Client: What surface does this minibinder cover on the plasmid pRiA4b Orf3-like domain-containing protein?

Target: MSTTSTQKDLHAWQLYVELEDVRPKVWRRLLVPLTIELPRLHVMLLGGMGWDGAHVHEFIFGRDHYGATEPGREFPDDLMPEEDVTLTEALGTRKTFEYLYDFGDSWWHKIKVEQIVKLDSPIEYAQCVGGENACPPEDVGGSLGYEQFLEALIDPQHPEHAEMMEWIGRPFDPRAFDIDEADARLNARE

Starting binder: MPMTKEELKLFKLARLINRVGNPARKISKIFVAVFVEGVEFTEDQEEEIEEAMEDIEDAFESFLR

Consultant: A loop-rich surface where the target's acidic Asp21, Glu58, Asp78 and Glu98 accompany nonpolar Val56, Pro76, Phe103 and Trp108. The binder's first helix makes most of the contacts, while its second reaches target Arg63 and Asp78. All structures and binding effects here are predicted, not measured.

Client: What do R19G, R25A and K26L do?

Consultant: Predicted binding is sharply reduced. These first-helix positions give up salt bridges to target Asp78, Asp21 and Glu98, respectively. No reliable pose emerges, but lost charge pairing is a plausible cause.

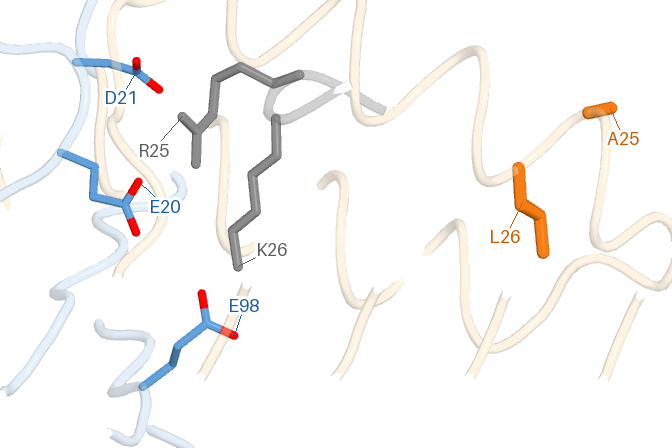
R25A and K26L overlaid on the parent's pose near target Glu20, Asp21 and Glu98, with old side chains gray, new ones orange and target residues blue. These views use one predicted model apiece and draw its polar contacts as dashes; only those that persist from model to model count as bonds in the text.

Client: And R15L, N18K, N22F and S62H?

Consultant: This design is far less likely to bind, by the model. In the parent, Arg15 pairs with target Glu58 and Asp78, Asn18 hydrogen-bonds to target Ser106 and the Phe103 backbone, and Asn22 and Ser62 bond to target Glu98 and Asp78. The new placement is uncertain; together, the changes probably dismantle this polar network.

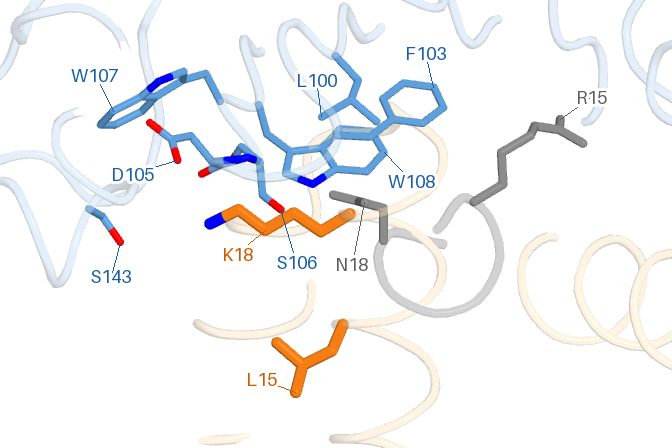
R15L and N18K overlaid on the parent's pose near target Leu100, Phe103 and Ser106.

Client: What about F11E, A14W and R15N?

Consultant: Predicted affinity decreases greatly. All three original side chains rest against target Phe103, with binder Phe11 also covering target Val56, Pro76 and Leu79. Without a dependable pose, I can only infer trouble from charge in a greasy patch, crowding or lost salt bridges.

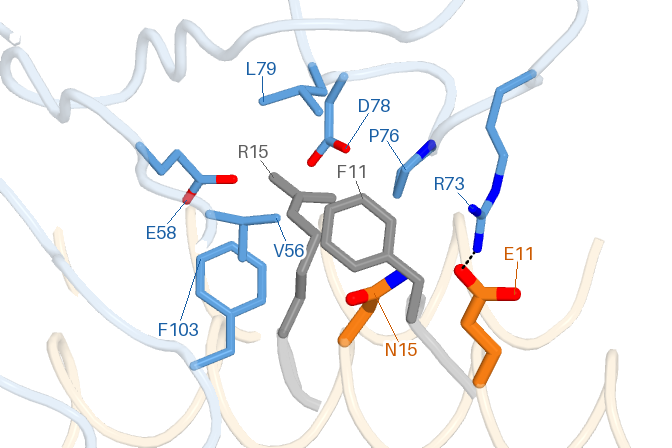
R15N and F11E with target Val56, Glu58, Asp78 and Phe103.

Client: How does N22H fare alone?

Consultant: The predicted effect is positive, making this the parent. Asparagine bonds to target Glu98 and touches Trp108; histidine keeps the Trp108 contact while bonding to and lying against target Glu20. A polar ring may suit this partly aromatic, partly acidic spot.

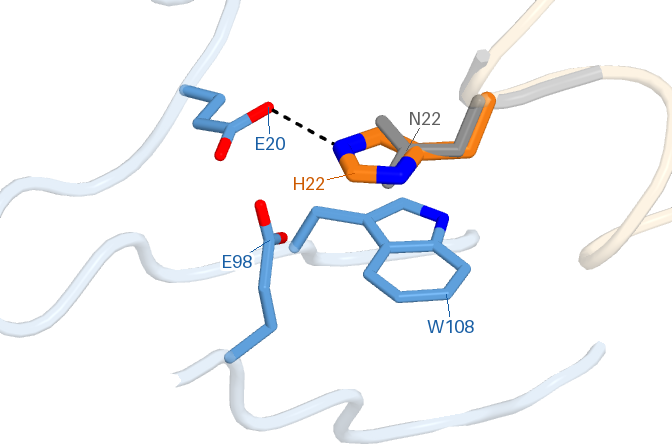
N22H with target Glu20, Glu98 and Trp108.

Client: Then R15H on that parent?

Consultant: It is predicted to bind more weakly. The salt bridges to target Glu58 and Asp78 become hydrogen bonds, and packing shifts from Pro76 to Leu79 while Phe103 stays covered. Shorter, mostly neutral histidine seems a poorer partner for those acids.

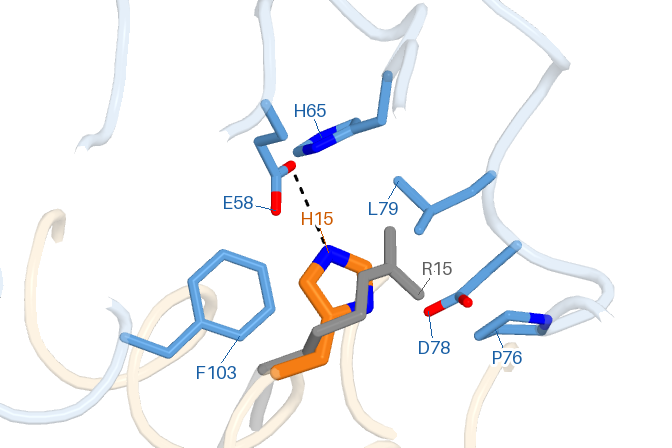
R15H with target Glu58, Asp78, Leu79 and Phe103.

Client: What happens with P2W, R15S and K29Y?

Consultant: The predicted effect is strongly negative, with no trustworthy pose. Binder Pro2 only grazes target Arg73, but replacing Arg15 and Lys29 removes partners for the target's Glu58, Asp78 and Asp21. That seems the likelier cost, though the changes aren't separated.

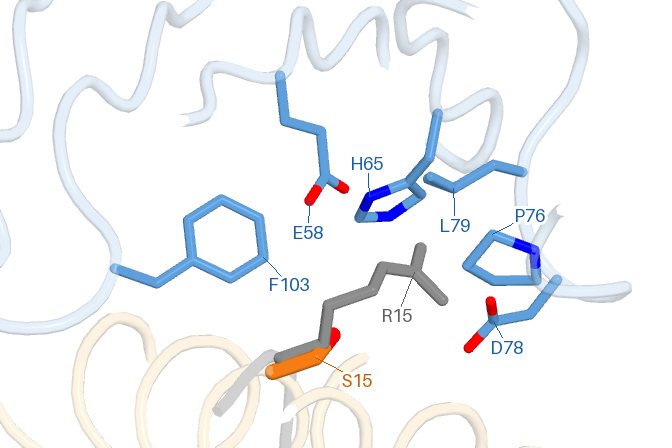
R15S with target Glu58, Pro76, Asp78 and Phe103.

Client: And R25K, V39E, I49V and E54I?

Consultant: Predicted affinity increases, and all four carry forward. Binder Lys25 keeps the salt bridge to target Asp21 and adds packing there. Ile54 leans on target Arg63, where the parent's Glu54 has no stable contact. Binder positions 39 and 49 stay off the interface, while its Met3 gains contact with target Arg73 and its His22 loses the Glu20 bond. Added packing may explain the gain, but no single change can be credited.

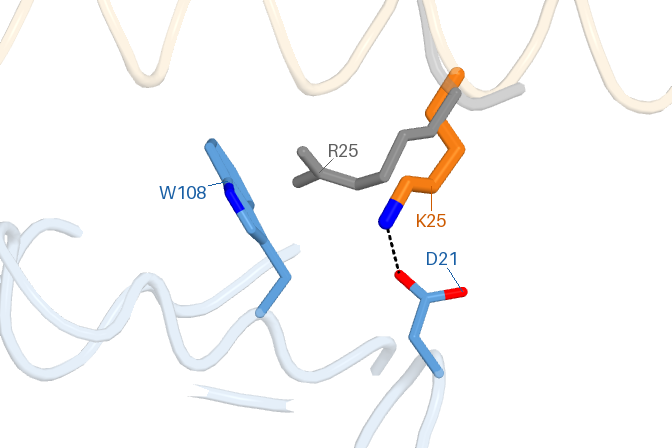
R25K with target Asp21 and Trp108.

Client: How about R19W, V32D, D44E and I54Q?

Consultant: Predicted binding is greatly reduced. Binder Trp19 lies against target His65, Asp78 and Trp108 but lacks arginine's salt bridge to Asp78, and Gln54 scarcely reaches target Arg63. Binder positions 32 and 44 make no lasting contact, although aspartate at 32 could destabilize the helix.

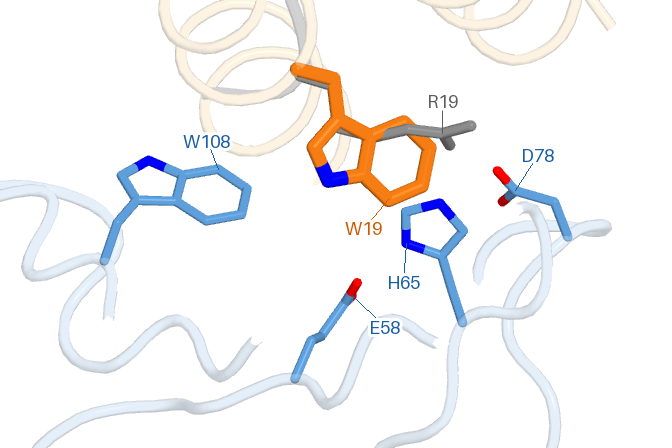
R19W with target Glu58, His65, Asp78 and Trp108.

Client: What of E51D, D55A and R65S?

Consultant: Predicted binding is essentially unchanged, so the parent stays. Second-helix positions 51 and 55 hold no steady contact, and the binder's terminal residue only brushes target Asp77 either way.

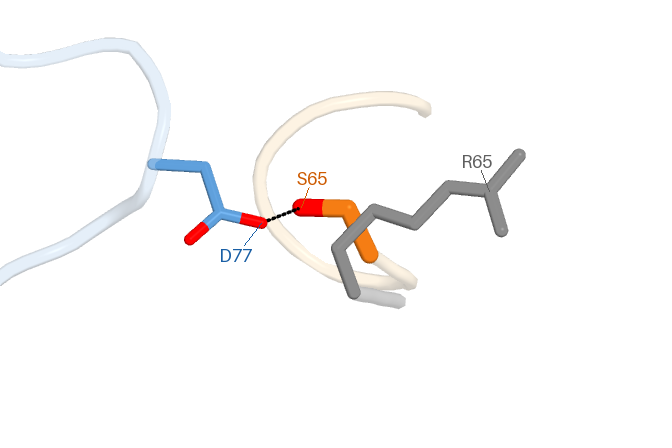
R65S with target Asp77.

Client: And M1G, F31Y and V36I?

Consultant: The predicted effect is about neutral, and they aren't kept. Binder Gly1 skims target Arg73, while the methionine it replaces and first-helix positions 31 and 36 have no consistent contact.

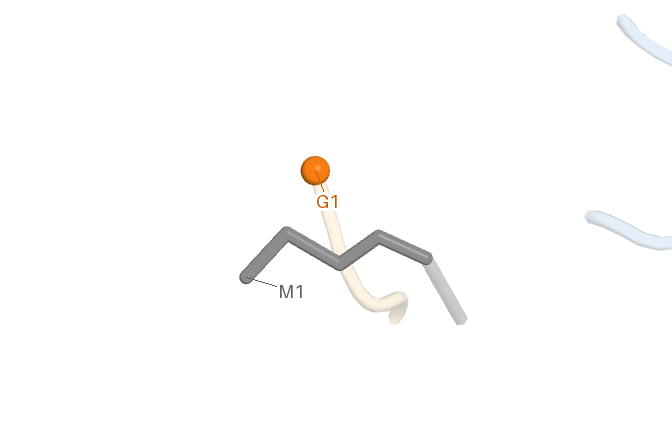
M1G with the parent overlaid on the new pose and no target residue close enough to draw.

Client: What comes of K5P, P23N, E43D and A52S?

Consultant: Predicted affinity stays about level, leaving the parent in place. None of these helical positions engages the target. Elsewhere, binder Asp55 gains a hydrogen bond to target His65, and Arg65 a salt bridge to target Asp77, without evident benefit.

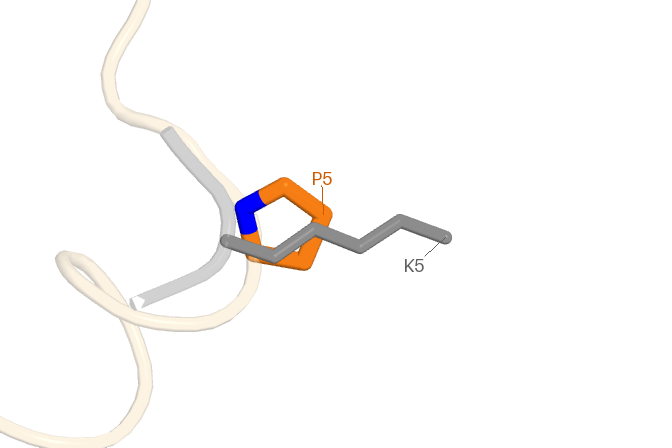
K5P, with no target residue near enough to show.

Client: Suppose P23N, D55A and R65S come together?

Consultant: This design is predicted to bind more tightly and becomes the parent. Binder positions 23 and 55 have no stable contact before or after, position 65 still just grazes target Asp77, and binder Met3 loses its packing against target Arg73. The contacts don't explain the gain.

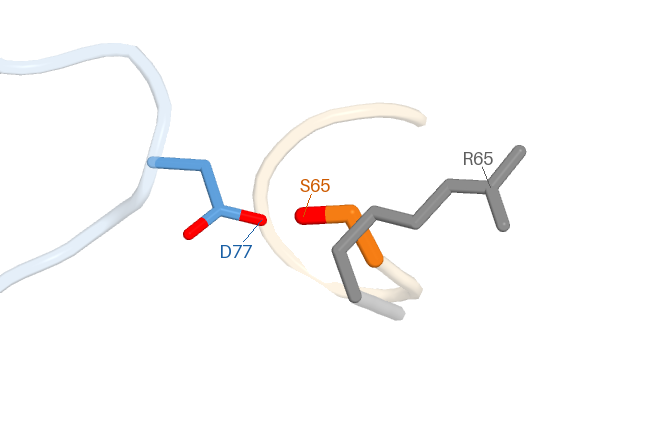
R65S beside target Asp77.

Client: What does H22L do?

Consultant: Predicted affinity decreases. In this parent, His22 hydrogen-bonds to target Glu98 and sits against both Glu98 and Trp108. Leucine retains only the Trp108 contact, suggesting that nonpolar packing does just part of the job.

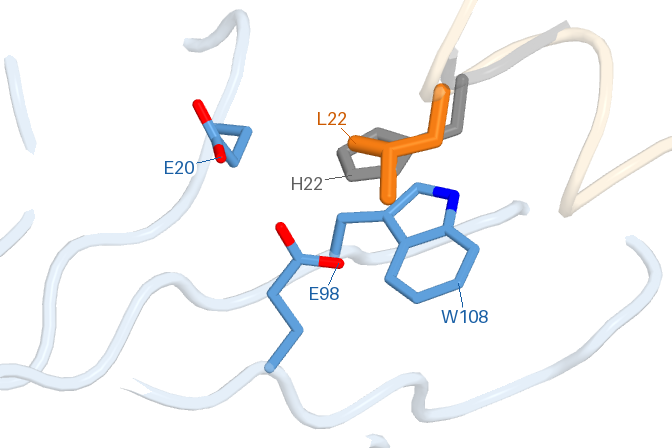
H22L with target Glu20, Glu98 and Trp108.

Client: And F11I, R19H, K26E and D58N?

Consultant: By the model, this design is much less likely to bind. Binder Ile11 keeps target Pro76 but loses Val56 and Phe103. His19 trades the salt bridge with target Asp78 for a hydrogen bond to Glu58 and contact with Ile60 and Trp108. Binder Glu26 loses the pairing with target Glu98 and approaches like-charged Glu20, while Asn58 gives up the bridge to target Arg63. Any of these could contribute.

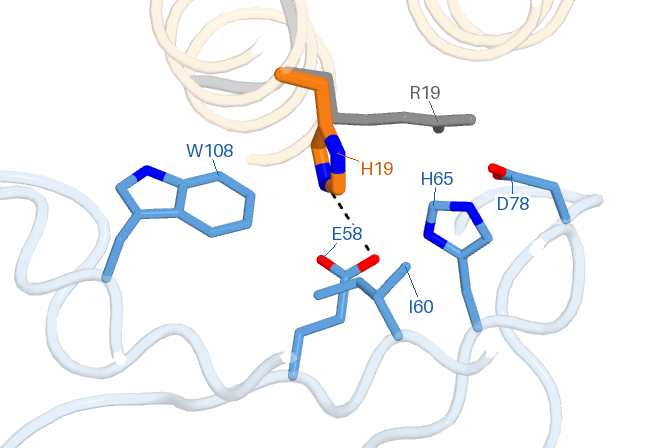
R19H with target Glu58, Ile60, His65, Asp78 and Trp108.

Client: How does H22R compare with the parent?

Consultant: Predicted binding is reduced. Arginine keeps the packing against target Glu98 and Trp108 and forms salt bridges with Glu20 and Glu98, so the contacts don't account for it. Perhaps ordering and desolvating a long, charged side chain costs more than those bridges return.

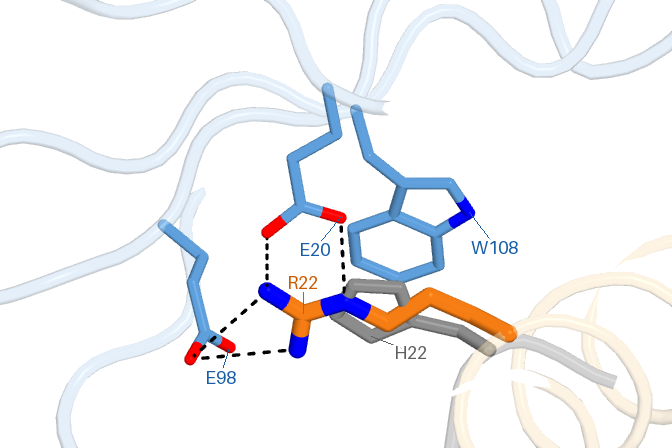
H22R with target Glu20, Glu98 and Trp108.

Client: What about P2A, I17V, I54L and S62A?

Consultant: Predicted binding is roughly unchanged, and the parent stands. Binder Leu54 loses target Arg63, and Ala62 touches target Asp78 instead of hydrogen-bonding to it, so those interactions appear dispensable in this combination. Binder positions 2 and 17 have little or no contact either way.

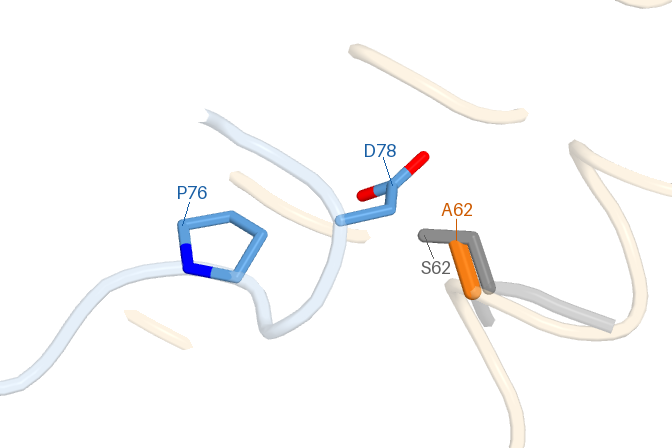
S62A with target Pro76 and Asp78.

Client: Which design is best overall?

Consultant: The one carrying N22H, P23N, R25K, V39E, I49V, E54I, D55A and R65S. Its predicted binding is greatly improved over the start, and its interface is modelled with confidence.

Final binder: MPMTKEELKLFKLARLINRVGHNAKKISKIFVAVFVEGEEFTEDQEEEVEEAMIAIEDAFESFLS

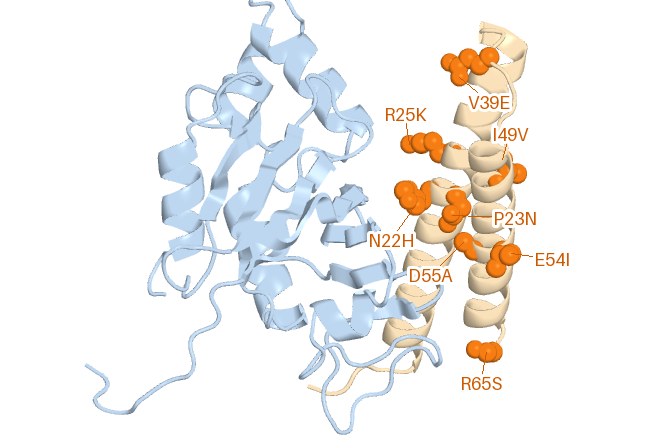
The whole final complex, with the target pale blue, the binder pale orange and side chains that differ from the start as orange spheres.

Client: So what does this target want from a binder?

Consultant: The predictions favor a first helix that combines positive charge with nonpolar packing. Binder Arg15 pairs with target Glu58 and Asp78, Arg19 with Asp78, Lys25 and Lys29 with Asp21, and Lys26 with Glu98; among these, only Arg15 is tested alone. Binder Leu8, aromatic Phe11 and small Ala14 cover the patch around target Pro76 and Phe103, while binder Asn18 supplies hydrogen bonds. At binder position 22, histidine's polar ring is favored over asparagine, leucine and arginine.

The second helix appears more tolerant, with its Ile54 and Asp58 meeting target Arg63. The predictions disfavor designs that strip the first helix's basic residues, put an acid near the target's acids, or replace binder Phe11, though that evidence comes mostly from combined changes.